Biochemist: The target is a universal stress protein from Halostagnicola sp. A-GB9-2. Where does the minibinder sit on it?

Target: MKAVLATDLSAASEATIENETCLECLGRIGVDEMHLVTVIPSNVHAGMPGIDFENRRRKAIANYERVIERAGFDVDVHVVRGTPHRRIRGIAETIGASLTIVGSRGKSPLE

Starting binder: MEIKIEVILSKDKDGGYSFVVIVSDDNGNPVILSITVTGAKSEEERKKLARSLQRKFRKIAKESKKKDKKKFVKIFDGIPD

In silico complex, binder last:
Amino acid sequence: MKAVLATDLSAASEATIENETCLECLGRIGVDEMHLVTVIPSNVHAGMPGIDFENRRRKAIANYERVIERAGFDVDVHVVRGTPHRRIRGIAETIGASLTIVGSRGKSPLE
Amino acid sequence: MEIKIEVILSKDKDGGYSFVVIVSDDNGNPVILSITVTGAKSEEERKKLARSLQRKFRKIAKESKKKDKKKFVKIFDGIPD
């Protein structure tokens, strides 16, 4: 089935896709096609040199793509500008994705 | 080192079904996948997919006990009627 993997390209998000157990679970539940989605907020202004920011983004995306492909998924990449939750929903509807996936680190919500 | 997998299945107020998969080891520092069921047209279709995923996670838990004693899988089922 098709899934959207939404990421802000943070280290916390990256740790999720580098976790073999996480990727194994996604494959075992039937995900075979991953759509990596990152949304650039519309209100972003160049407070920093834009070329350096773009280079970091490009390198991070390439690493995600490589890790996901190496785990056995088909991968497609979507870099879009706009409101994150709206763009993520719109892409999921357009491609017919069954799942939207977000990775993070932190405390367990089980207490 | 043991790996613990916890799965929390819930329904949100917008009729969405989600699976929170928490992967941790003996040292802590969990990694979390938040998986939301999308693309379904109706509440019934979303529920069917969520039930299918629940069965698949239960199968993972059963197979992990047979194959790899270092993995402990626990599922918290919160799908309402």

Structural biologist: The binder's third strand pairs with the target's backbone from Ser98 to Gly106, while its sheet and helix cover a helical patch including target Cys22, Leu26 and Ile29. All structures and binding outcomes here are computed, with no experimental support.

Biochemist: That binder is our first reference. What happens with its valine 23 to isoleucine, threonine 38 to tyrosine and isoleucine 60 to methionine?

Structural biologist: A predicted loss. Tyr38 reaches target Arg89 but gives up threonine's side-chain hydrogen bonds to the target backbone, which may anchor this loop. Ile23 and Met60 both pick up target Cys25.

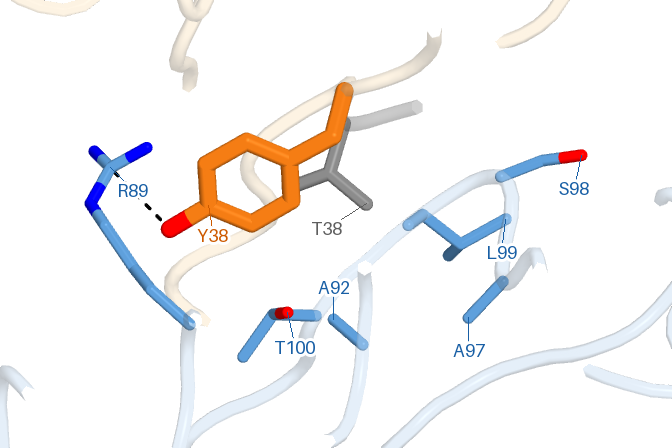
Threonine 38 to tyrosine, old side chain gray and new orange, with target Arg89 and Ala97 to Thr100 in blue. The close-ups each come from a single predicted structure, whose polar contacts are dashed; the text follows the consensus of the predictions, so the two can differ.

Biochemist: Isoleucine 3 to methionine, glutamate 6 to tyrosine and isoleucine 22 to methionine?

Structural biologist: The predicted effect is negative. Met3 stays peripheral and Tyr6 still meets target Leu110, but Met22 loses target Pro109, perhaps fitting that loop less snugly.

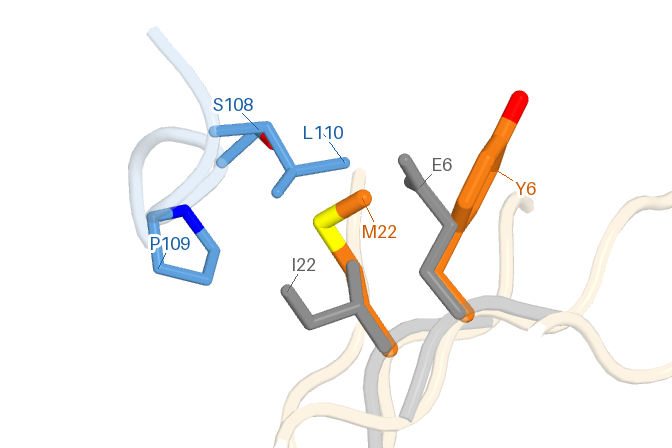
Isoleucine 22 to methionine and glutamate 6 to tyrosine, beside target Ser108 to Leu110.

Biochemist: Isoleucine 5 to valine, asparagine 29 to leucine and leucine 33 to proline?

Structural biologist: A large predicted loss, with no reliable placement of the binder. Leu33 rested against target Thr16, Cys22 and Leu26; proline probably removes that packing and distorts the pairing strand.

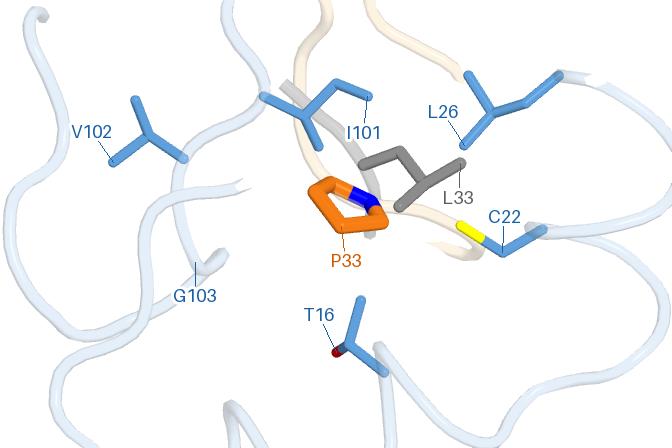
Leucine 33 to proline, near target Thr16, Cys22 and Leu26.

Biochemist: How about glycine 39 to asparagine and lysine 56 to arginine?

Structural biologist: The prediction is essentially unchanged. Arginine, like lysine, lies against target Ile29 and hydrogen-bonds to its backbone, while Asn39 only grazes the target.

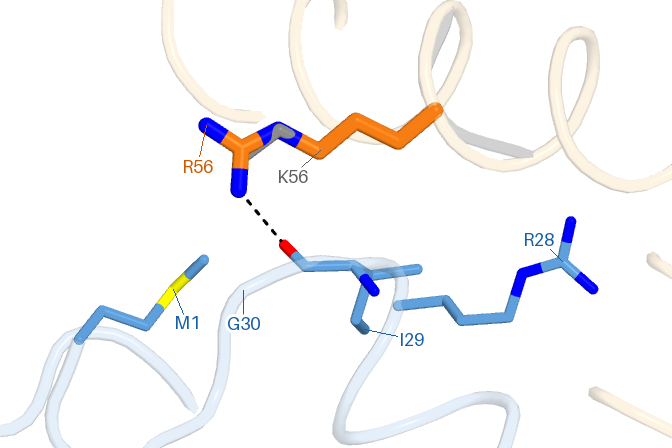
Lysine 56 to arginine, beside target Arg28 and Ile29.

Biochemist: Isoleucine 35 to glutamine and glycine 39 to tyrosine?

Structural biologist: The predicted effect is strongly negative, and no dependable complex emerges. Ile35 faced target Leu26, Leu99 and Ile101, where burying a polar amide is probably costly, though Tyr39 may contribute.

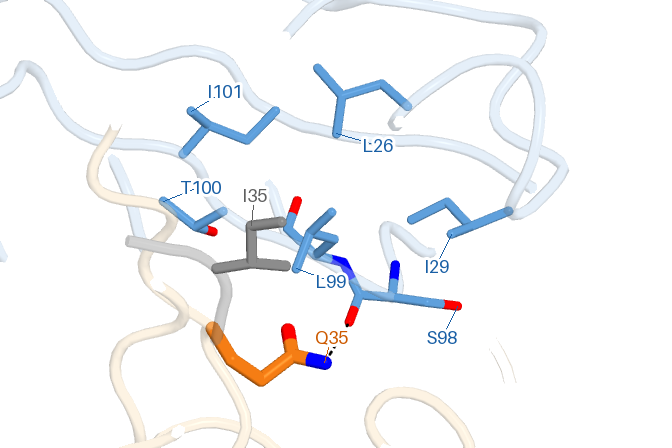
Isoleucine 35 to glutamine, among target Leu26, Leu99 and Ile101.

Biochemist: Valine 37 to threonine with lysine 56 to arginine?

Structural biologist: This variant gives a predicted gain and becomes the reference. Both positions keep their contacts, so the cause is unclear. Elsewhere, binder Leu49 gains target Met1 and binder Leu53 gains target Leu99, suggesting a better seated helix.

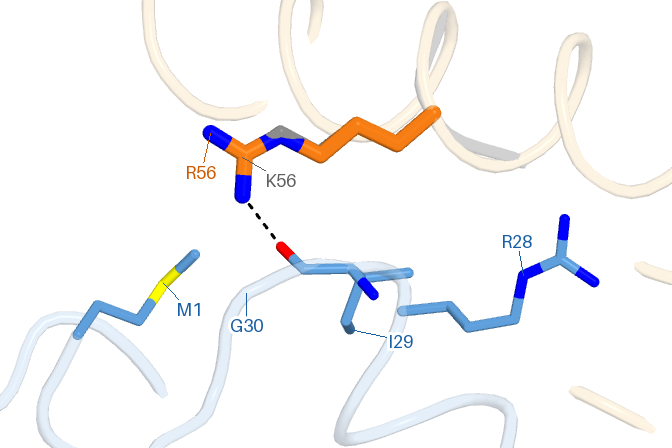
Lysine 56 to arginine, with target Met1, Arg28 and Ile29.

Biochemist: From there, threonine 36 to asparagine and arginine 56 to tyrosine?

Structural biologist: That brings a predicted loss. Asn36 adds a hydrogen bond to target Thr100, but Tyr56 leaves target Ile29 for Cys25 and Arg28. A long, flexible, basic side chain may fit better there.

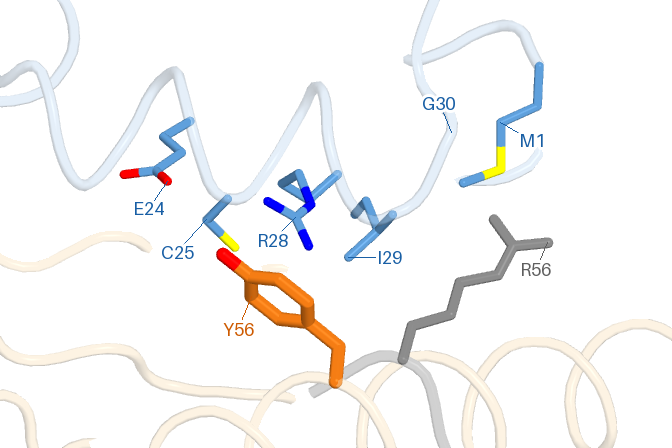
Arginine 56 to tyrosine, near target Cys25, Arg28 and Ile29.

Biochemist: Threonine 36 to valine, leucine 49 to phenylalanine and leucine 53 to phenylalanine?

Structural biologist: The predicted loss is large. Val36 preserves the strand pairing, but Phe49 loses target Met1 and Leu99, while Phe53 takes over that methionine. Two rings may crowd a space that accommodates leucines.

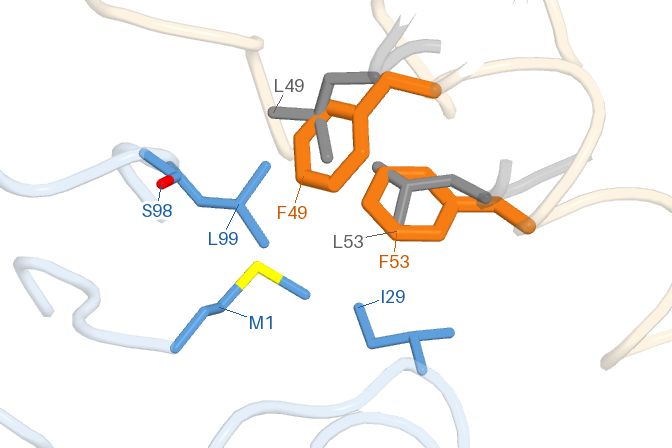
Leucines 49 and 53 to phenylalanine, with target Met1, Ile29 and Leu99.

Biochemist: Isoleucine 22 to tryptophan and leucine 49 to serine?

Structural biologist: A large predicted loss follows. Trp22 drops the reference's contact with target Leu110, and Ser49 lets go of target Met1, Ser98 and Leu99, presumably being too short and polar to cover them.

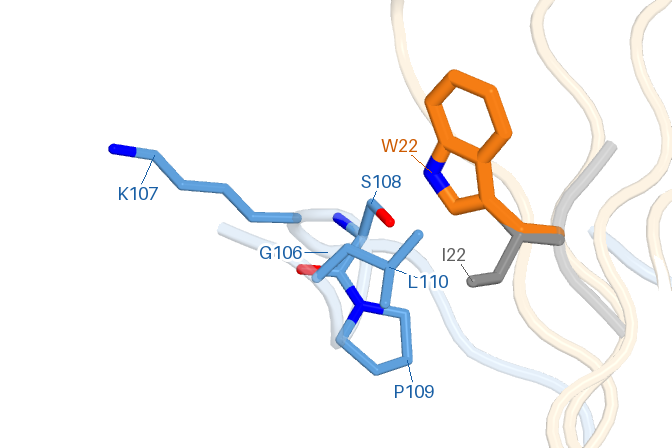
Isoleucine 22 to tryptophan, beside target Ser108 to Leu110.

Biochemist: What about isoleucine 8 to valine, threonine 36 to glutamate and lysine 71 to histidine?

Structural biologist: The predicted effect is about neutral. Glu36 still pairs with target Thr100 through its backbone. Val8 loses target Pro109 and His71 loses the salt bridge to target Glu24, so those contacts appear dispensable.

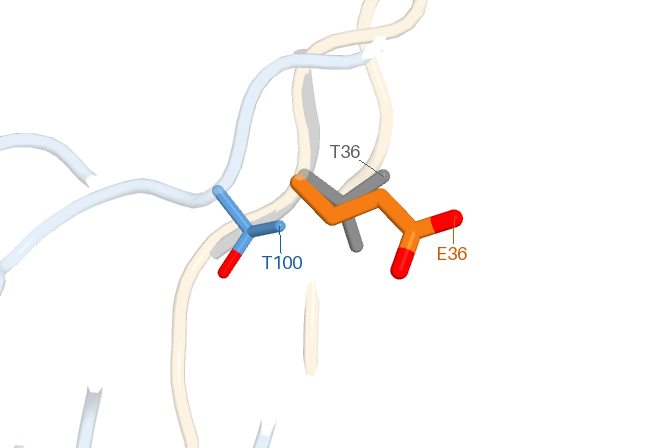
Threonine 36 to glutamate, opposite target Thr100.

Biochemist: Proline 30, threonine 38 and lysine 41, each to leucine?

Structural biologist: Together they give a predicted loss. Backbone pairing survives and Leu41 stays marginal, but Leu30 loses target Lys107. Leu38 has no hydroxyl to bond with target Ala97, a plausible cost.

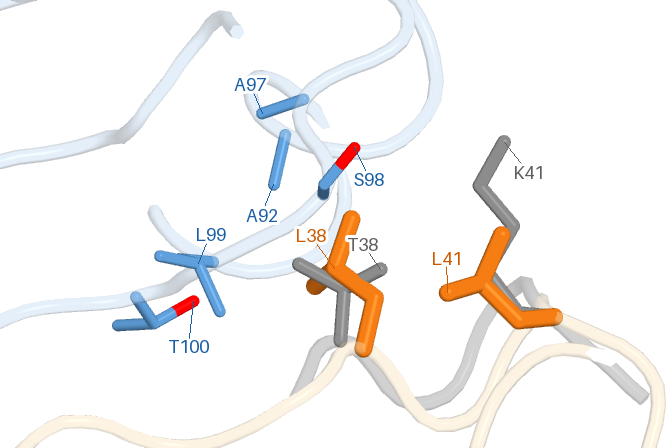
Threonine 38 and lysine 41 to leucine, near target Ala92, Ala97 and Ser98.

Biochemist: Proline 30 to threonine and serine 34 to threonine?

Structural biologist: Little changes in the prediction. Thr34, well suited to a strand, keeps its backbone bond with target Val102. Thr30 loses the one with target Gly106, apparently tolerably.

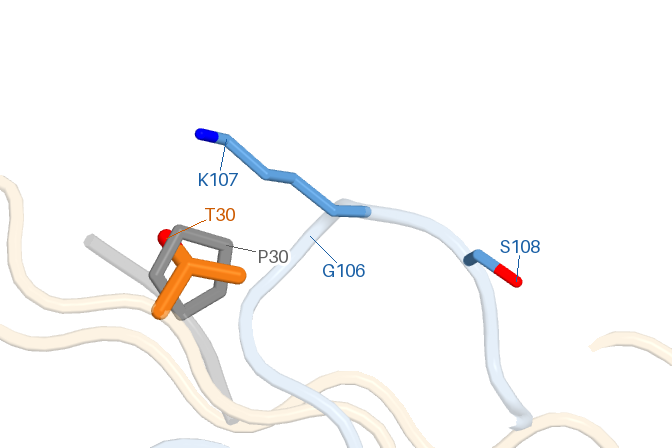
Proline 30 to threonine, beside target Gly106 to Ser108.

Biochemist: Serine 34 to tryptophan and isoleucine 60 to aspartate?

Structural biologist: The predicted effect is sharply negative. Trp34 still pairs with target Val102, and Asp60 trades packing against target Arg28 for a salt bridge. Other binder residues lose contacts with target Thr16, Leu26 and Leu99, so either mutation may unsettle the fit.

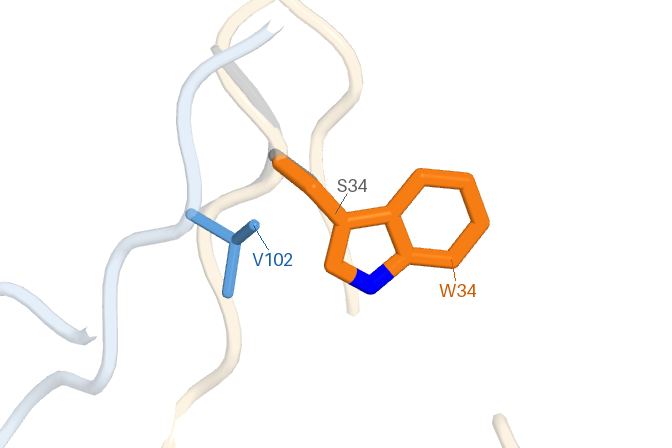
Serine 34 to tryptophan, opposite target Val102.

Biochemist: Asparagine 27 to phenylalanine, proline 30 to alanine and isoleucine 35 to alanine?

Structural biologist: A predicted gain, making this variant the reference. Phe27 has no stable target contact, and Ala30 still pairs with target Gly106. Ala35 retains only target Ile101, but binder Phe19 now reaches target Ile29 and Leu99, and binder Leu33 adds target Ile101. Shrinking residue 35 may let its neighbours close in, although no mutation is isolated.

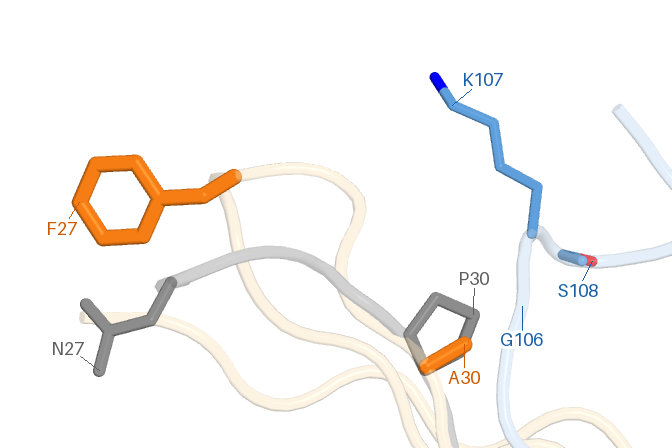
Proline 30 to alanine and asparagine 27 to phenylalanine, with target Gly106 to Ser108.

Biochemist: On that background, isoleucine 32 to proline and threonine 38 to valine?

Structural biologist: There is a large predicted loss. Proline lacks an amide hydrogen, and the backbone bonds to target Ser104 and Gly106 both disappear. Val38 also forfeits the hydroxyl's bond to target Ala97.

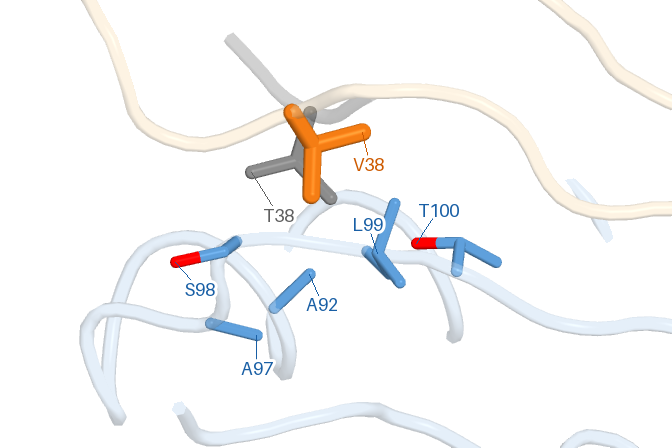
Threonine 38 to valine, beside target Ala97 to Leu99.

Biochemist: Isoleucine 32 to proline with glycine 39 to asparagine?

Structural biologist: The predicted effect is strongly negative, even with Thr38 retained. Asn39 makes no lasting contact and the same two backbone bonds vanish, pointing toward the proline.

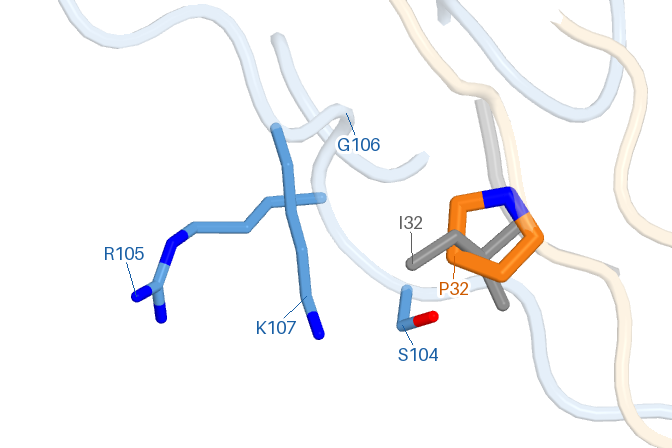
Isoleucine 32 to proline, opposite target Ser104 to Lys107.

Biochemist: Threonine 37 to isoleucine with glycine 39 to asparagine?

Structural biologist: This pair yields a large predicted loss. Ile37 still only brushes the target. Asn39 bonds to the backbone of target Ala92 and Ala97, but binder Thr38 loses target Ala92, and binder Ala40 loses target Glu93 and Gly96. The new bonds may come at the price of displacing the loop.

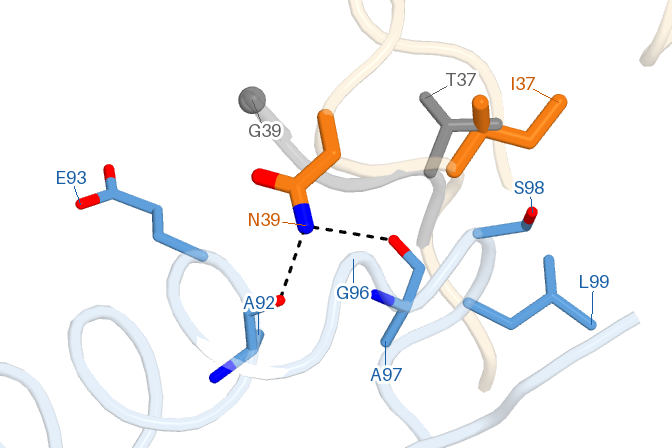
Glycine 39 to asparagine and threonine 37 to isoleucine, near target Ala92, Glu93 and Ala97.

Biochemist: Isoleucine 32 to proline, glycine 39 to asparagine and proline 80 to leucine?

Structural biologist: Again the predicted loss is large. Neither Asn39 nor Leu80 engages the target steadily, and pairing with target Ser104 and Gly106 breaks, as in every Pro32 variant.

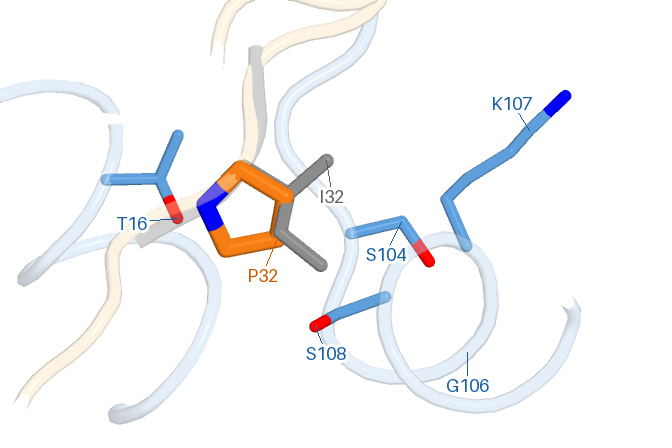
Isoleucine 32 to proline, with target Thr16, Ser104 and Gly106.

Biochemist: Which design comes out best overall?

Structural biologist: The one carrying Phe27, Ala30, Ala35, Thr37 and Arg56, a predicted gain over the start with a confidently modelled interface.

Its sequence: MEIKIEVILSKDKDGGYSFVVIVSDDFGNAVILSATTTGAKSEEERKKLARSLQRRFRKIAKESKKKDKKKFVKIFDGIPD

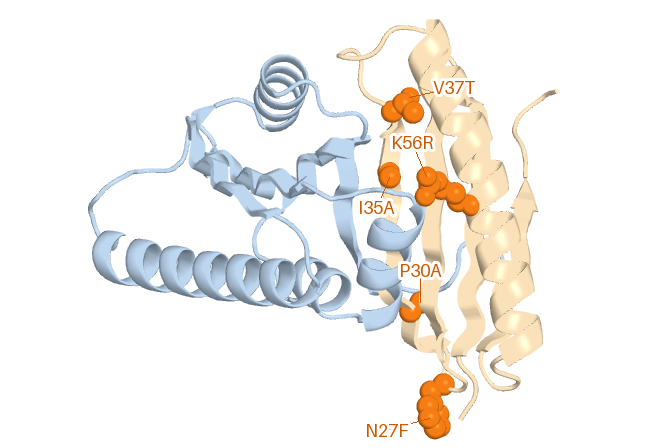
The final complex, target pale blue and binder pale orange, with side chains that differ from the start as orange spheres.

Biochemist: So what does this target want from a binder?

Structural biologist: The predictions favor an unbroken pairing strand, with binder positions 30, 32, 34, 36 and 38 bonded to the backbone of target Gly106, Ser104, Val102, Thr100 and Ser98. Threonine is preferred at 38, probably for its hydroxyl, followed by Gly39.

They also favor fitted nonpolar packing over sheer bulk: binder Phe19, Leu33, a small Ala35, Leu49 and Leu53 over the patch around target Leu26, Ile29, Leu99 and Ile101, plus binder Ile22 against target Pro109. Around target Arg28 and Ile29, the favored binder offers a long basic residue at 56, Ile60 for packing and Glu63 for a salt bridge.

Because the mutations come in groups, individual preferences remain inferences. The predictions argue against proline at binder positions 32 or 33, glutamine at 35, serine at 49, paired aromatics at 49 and 53, and tryptophan at 34 combined with aspartate at 60.